# Single and paired changes in a minibinder against a Flammeovirga STAS/SEC14 protein

The target was a STAS/SEC14 domain-containing protein from Flammeovirga.

Target sequence: MKFNQIYKSDFQEIGYNESYQIIKSTWNTPINLSEKIYRQELNQYFDILKQTTPKNVLVDAVKAYYQILPETQEWMQKRSFEIHKEVNLKKMAWLVSSDLFSQMTFDQAIENLNEVVEFQLKYFDDLDDAQNWLK

Starting binder: MSEEERRERLLNLALQFAMNVALILAYLSEEQREEIYDSIEEDFEERFGEEVGELVTEEARENVERLMKLLQ

Predicted structure:
């Protein structure tokens, strides 16, 4: 599956597959990234979601090491809810490292959640599995 | 990666999960949310122990309450 790059910085790359209506956001953030820069990158992500109105999102968080501060968490959560609702987002896949994935299975909670709402969330440790789920 | 770094990354991922899940839980009834909170707590407790299960579940609840307040 190919994504046409529409944004790139030192900390995030965003691509779009128009045929499947998937935004792929790839994060590469050090643990000591400044909150100001992190908010700037999140705003780029949110702006792109508004501009492209994708059906689905793939977040590649394998190298997302930044630890979100409480005040950033609050801001991010409000913006995420507003934007995901505005664009009517249907699926969100999170790609995480295999090591972390094997330690954190969410299968039962996610399955129960996905049965009661249209918006679906799922975690993966394999890129192809994530992409196939989002097709 | 050191064991401490790995533990911190696992906790950060669990808290991010709680935030992502809250975006969906805000659309549910309180009764439906309570069923999901129980599932979250059981899943995390089985893997990481009672303390982590309680922490992630309480974080999910707080995120939903915060989000509902912010959207009023």
């Amino acid at each position: 599956m190919k994504f046409n790059q529409i944004y790139k910085s030192d900390f995030q790359e965003i691509g779009y597959n128009e045929s499947y209506q998937i935004i792929k956001s790839t994060w590469n953030t050090p643990i000591n990234l400044s909150e100001k820069i992190y908010r700037q990158e999140l705003n780029q992500y949110f702006d792109i979601l508004k501009q492209t109105t994708p059906k689905n999102v793939l977040v590649d968080a394998v190298k997302a090491y930044y630890q979100i501060l409480p005040e950033t968490q609050e801001w991010m959560q409000k913006r995420s809810f507003e934007i995901h609702k505005e664009v009517n987002l249907k699926k969100m896949a999170w790609l995480v490292s295999s090591d972390l994935f094997s330690q954190m299975t969410f299968d039962q909670a996610i399955e129960n959640l996905n049965e009661v709402v249209e918006f679906q969330l799922k975690y993966f440790d394999d890129l192809d599995d994530a992409q196939n789920w989002l097709k | 990666m050191s064991e401490e770094e790995r533990r911190e990354r696992l906790l950060n991922l669990a808290l991010q999960f709680a935030m992502n899940v809250a975006l969906i839980l805000a659309y549910l009834s309180e009764e439906q949310r309570e069923e999901i909170y129980d599932s979250i707590e059981e899943d995390f407790e089985e893997r990481f122990g009672e303390e982590v299960g309680e922490l992630v579940t309480e974080e999910a609840r707080e995120n939903v309450e915060r989000l509902m307040k912010l959207l009023q």

All structures and binding outcomes here are computational predictions, and none was measured in an assay.

## Helices 2 and 3 of the binder

The first step was D43→N, in helix 2, where the aspartate had hydrogen-bonded to the backbone of target A109. The change raised predicted affinity and entered the baseline, the best design so far. N43 rested against target Q108 and A109, while binder S39 switched its hydrogen bond from target N112 to the A109 backbone. A neutral amide may cost less to shield from water than a carboxylate.

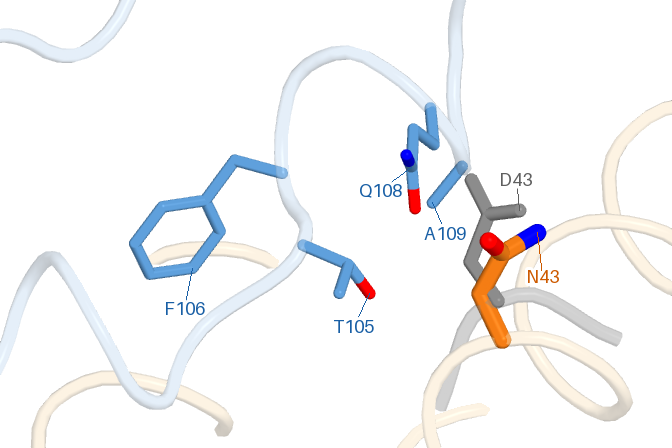
D43→N near target T105, F106, Q108 and A109, with the old side chain in gray, the new in orange and target residues in blue. Here and below, any dashes link polar atoms that lie close in one sampled model; the text counts only contacts that most of the models share.

N63→L replaced a helix 3 asparagine that lay against target Q77. The prediction flagged a large loss of affinity, and the change was dropped. No reliable pose emerged, but leucine cannot hydrogen-bond and plausibly suited this glutamine-lined surface poorly.

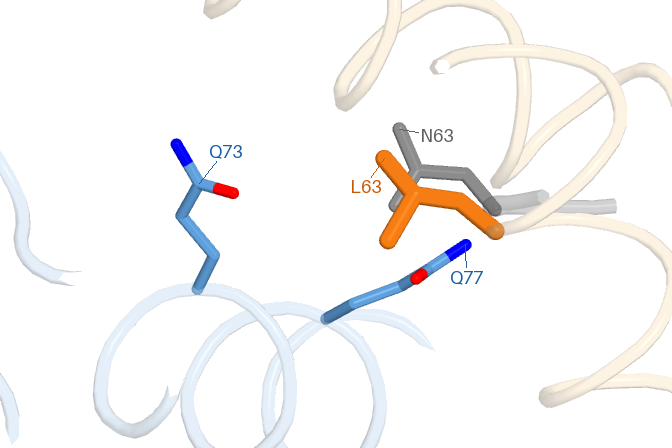
N63→L beside target Q73 and Q77.

S39→L and R47→F came together in helix 2. S39 had bonded to the backbone of target A109, and R47 to that of target S102 and Q103 while contacting Q103 and T105. The resulting binder was predicted to grip about as firmly as the baseline, which stood. L39 only grazed target A109 and N112, and F47 kept the packing without the bonds. Those bonds were apparently dispensable, unless the two changes offset each other.

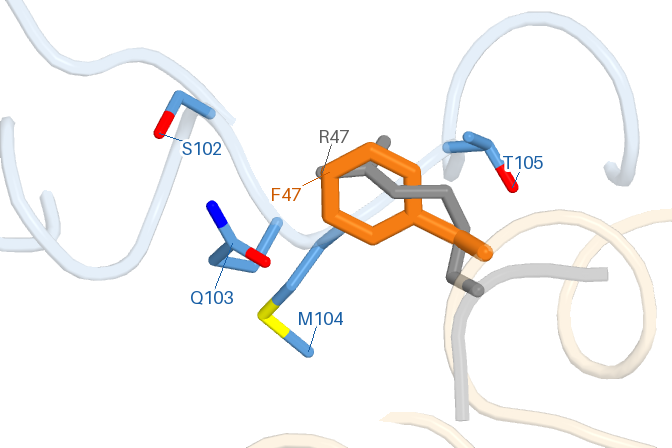
R47→F with target S102, Q103, M104 and T105.

F44→V shrank a helix 2 residue that had packed against target M104 and F106. The variant was predicted to bind worse and was discarded. Its placement was uncertain, though valine was probably too short to cover this hydrophobic patch.

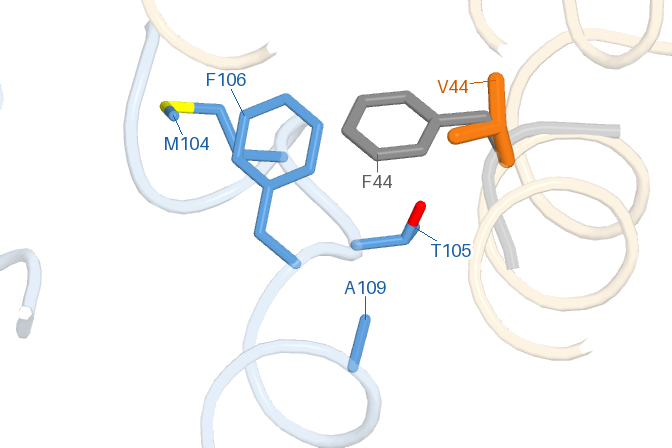
F44→V facing target M104, T105, F106 and A109.

The next step paired Y27→W in helix 1 with L71→I in helix 3, where both original residues touched target F81. Together they lowered predicted affinity and were not kept. Both still met F81, and W27 also reached target K85, so the contacts offered no clear explanation, and neither change could be singled out.

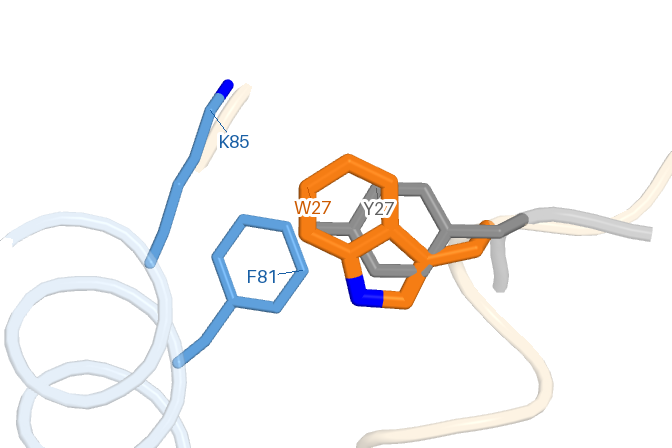
Y27→W next to target F81 and K85.

F44→Y added a hydroxyl to the ring lying on target M104 and F106. A loss of affinity was predicted, and phenylalanine stayed. The complex could not be modelled with confidence, but the patch may have had no room or bonding partner for a polar tip.

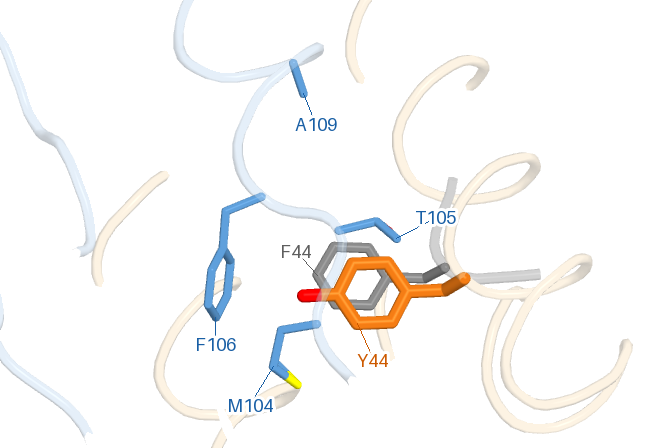
F44→Y facing target M104, T105, F106 and A109.

N63→W put a large ring in place of the asparagine on target Q77. This yielded a binder expected to grip less firmly, and it was set aside. W63 spread across target Q73, E74 and Q77, but binder E59 lost its hydrogen bond to Q73. As with leucine, a largely nonpolar group seemed a poor substitute for a small amide.

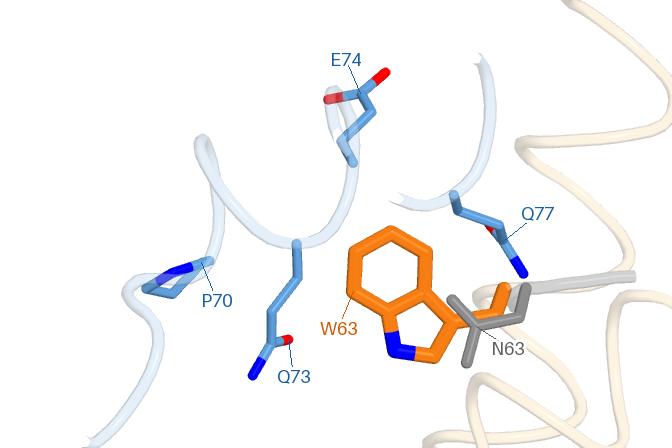
N63→W among target P70, Q73, E74 and Q77.

R66→K and L67→M altered neighbors in helix 3, where R66 had contacted target E74, and L67 target Q77 and F81. The variant was predicted to bind worse and was rejected. Charge and hydrophobicity were both conserved, so shape may have mattered, but without a dependable pose the cause remained open.

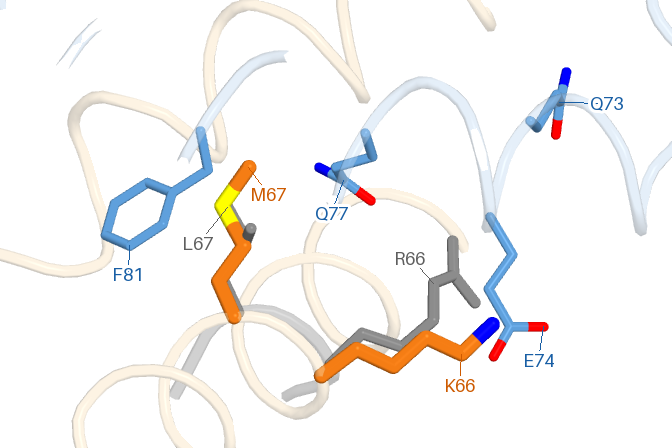
R66→K and L67→M with target Q73, E74, Q77 and F81.

N63→L was then combined with R66→G, at the residues touching target Q77 and E74, respectively. The pair sharply lowered predicted affinity and was abandoned. No trustworthy pose was found. Glycine can destabilize a helix, but N63→L alone had already caused a large drop.

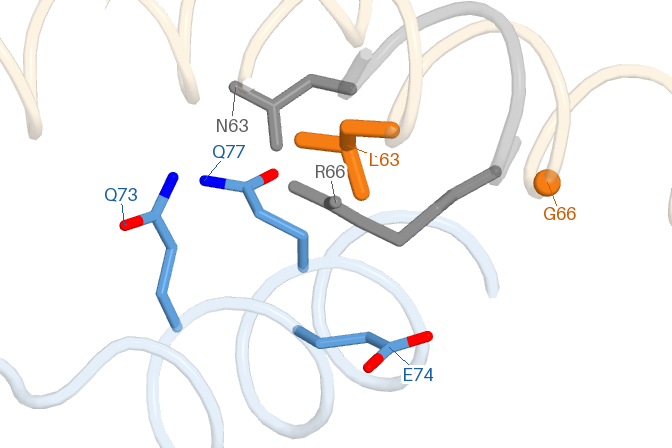
N63→L and R66→G with target Q73, E74 and Q77.

E59→Q neutralized the helix 3 glutamate that hydrogen-bonded to target Q73. The prediction indicated little effect on affinity, and E59 remained. Q59 scarcely reached Q73, suggesting that this bond contributed little.

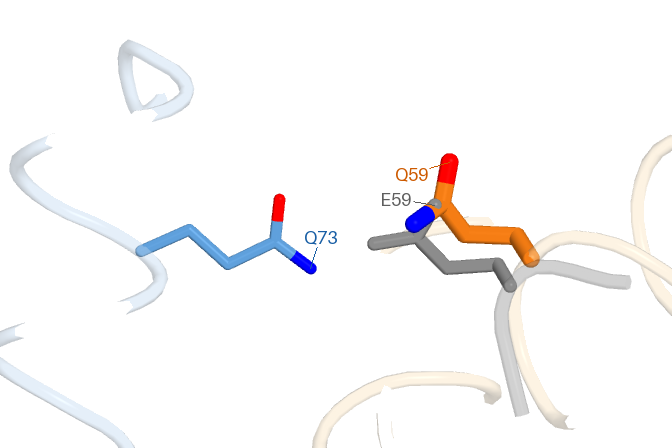
E59→Q beside target Q73.

## Helix 1, the adjoining loop and helix 2

R6→E and M19→Q were both in helix 1. R6 had only brushed target D99, L100 and Q103, whereas M19 had packed against target Q73 and M76, its backbone bonding to Q77. The binder was predicted to grip less firmly than the baseline and was not retained. Its pose was unreliable. Repulsion between E6 and target D99, or the loss of methionine's nonpolar packing, could each have contributed.

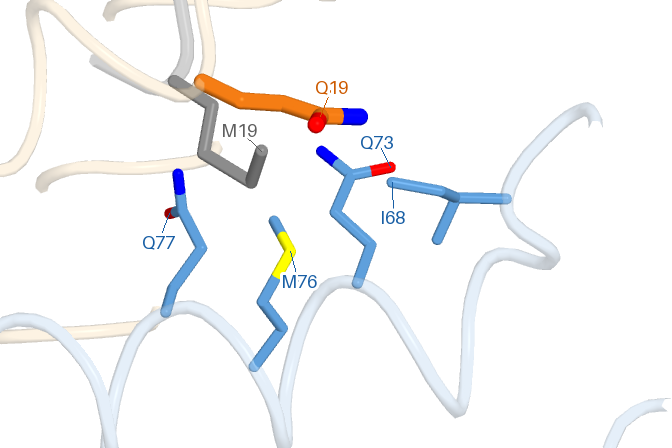
M19→Q with target I68, Q73, M76 and Q77.

Q32→W enlarged a helix 2 residue that had made only glancing contact with target V116. The variant was predicted to bind about equally, leaving the baseline unchanged. W32 settled on target N112 and V116, but binder L28 lost V116, and binder L10 and F44 lost target M104. These losses may have cancelled any benefit.

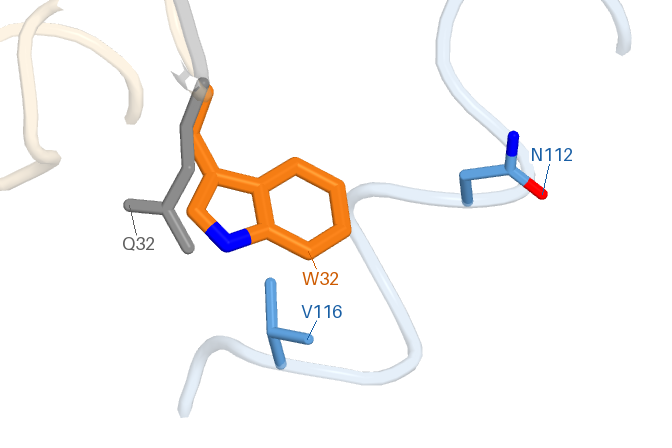
Q32→W near target N112 and V116.

L13→R and L71→H replaced leucines that lay on target L100 and F81, respectively. Predicted affinity fell steeply, and both leucines stayed. No confident placement was obtained. Polar groups at hydrophobic contacts were the likely cause, although the share of each change was unknown.

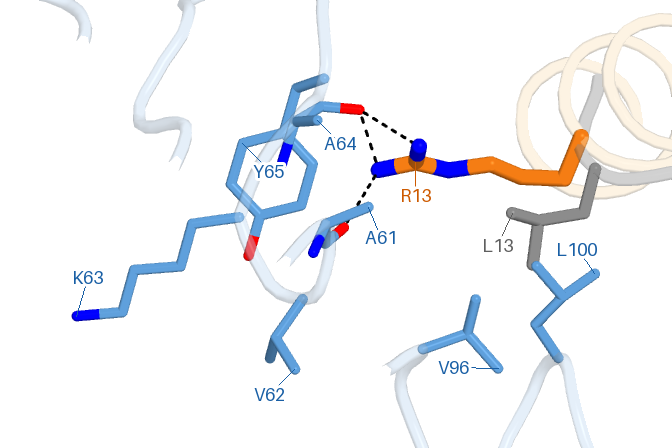
L13→R with target A61, V62, K63, A64, Y65, V96 and L100.

F44→K placed a charge where phenylalanine had met target M104 and F106. The prediction flagged a large affinity loss, and the change was discarded. The pose was again uncertain. With valine and tyrosine, this result suggested a need for a large, wholly nonpolar side chain, with charge tolerated least.

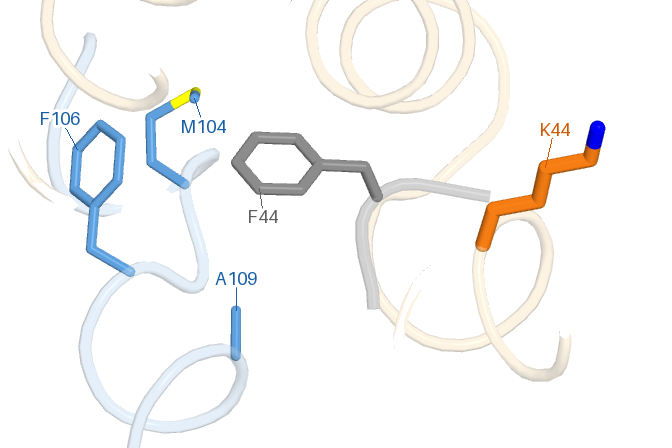
F44→K, laid onto the earlier design's pose, with target M104, F106 and A109.

L28→H changed the loop after helix 1, where leucine had touched target L113, V116 and V117. The binder was expected to grip about as firmly, and the baseline stood. H28 kept L113 and V116 and bonded to the L113 backbone, while binder Y27 picked up V117 and binder R47 and E59 lost hydrogen bonds. The loop apparently could accommodate a polar ring.

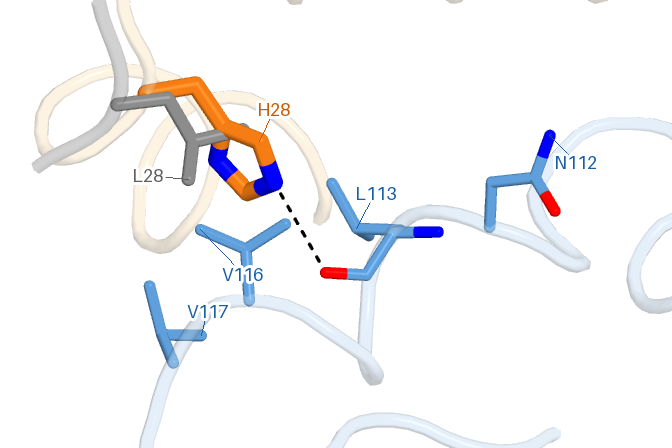
L28→H with target N112, L113, V116 and V117.

L23→W enlarged a helix 1 leucine seated against target S80 and F81. The variant was predicted to bind far worse and was dropped. It had no convincing pose, and the indole was probably too bulky for the site.

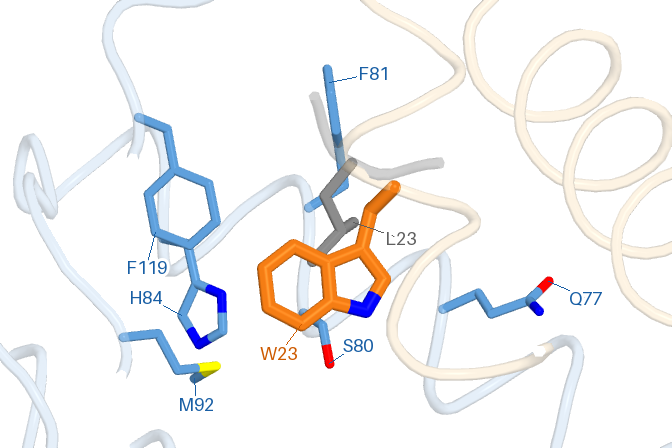
L23→W among target Q77, S80, F81, H84, M92 and F119.

L10→I and L15→K came together in helix 1. L10 had contacted target L100, Q103 and M104, while L15 had no stable target contact. The pair greatly raised predicted affinity and joined N43 in the baseline. I10 touched only target L100, and K15 remained out of steady contact. Elsewhere, binder L13 gained packing on target F106, and binder Q16 and S39 bonded to target Y123 and the Q108 backbone. Binder F44 lost target M104, and R47 lost its backbone bonds. The helices may have reseated slightly, or lysine may have suited a position away from the target, but neither change could be credited alone.

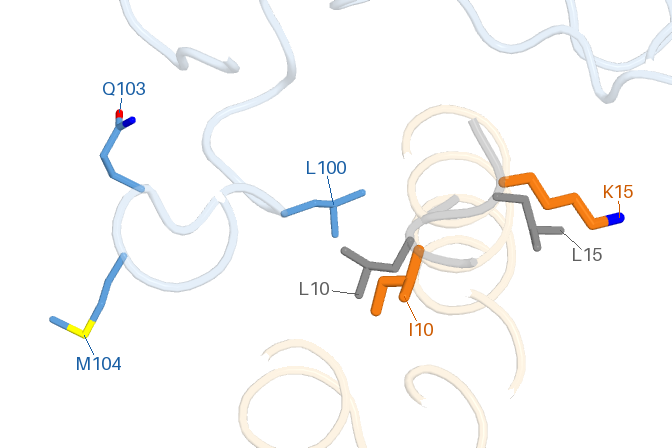
L10→I and L15→K, with target L100, Q103 and M104.

S39→T added a methyl group to the helix 2 serine, which now lay on target A109 and bonded to the Q108 and A109 backbone. The prediction indicated an affinity gain, and the change was kept. T39 retained the packing without those bonds, and binder Q16 lost its bond to target Y123. Binder R9 formed a salt bridge with target D99, binder R47 bonded to the D99 backbone, and binder M19 packed against target Q77. Threonine may have fitted more snugly than serine, whereas the larger leucine, in a different background, had hardly made contact.

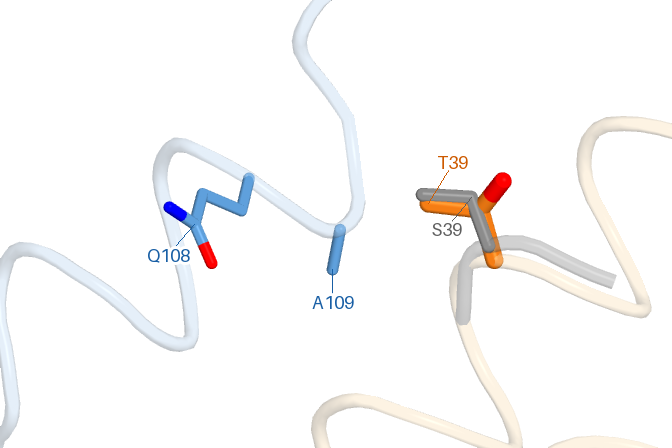
S39→T beside target Q108 and A109.

## What the target favors

The best design carried L10→I, L15→K, S39→T and D43→N. It was predicted to bind far better than the starting binder, with a confidently modelled interface.

Final binder: MSEEERRERILNLAKQFAMNVALILAYLSEEQREEIYDTIEENFEERFGEEVGELVTEEARENVERLMKLLQ

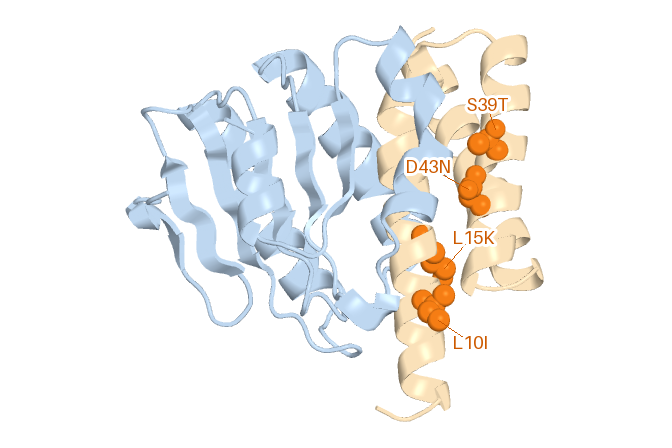
The final complex, with the target in pale blue, the binder in pale orange and side chains that differ from the start as orange spheres.

The predictions favored hydrophobic side chains of closely matched size: phenylalanine at binder position 44, against target F106, and leucine at 23, against target S80 and F81. Paired changes gave weaker support for keeping binder L13 on target L100, M19 on target M76, and L67 and L71 on target F81. Binder F17, N20 and I24 also lined the modelled interface but were never varied.

At polar contacts, the predictions favored compact, neutral residues: binder N63 by target Q73 and Q77, and T39 and N43 by target A109. I10 and K15 were favored as a pair, while the substitutions tried at 28, 32, 47 and 59 left predicted affinity about level. The predictions argued against a smaller, polar or charged residue at 44, tryptophan at 23 and hydrophobic replacements at 63, and extra contacts alone were no guide to improvement.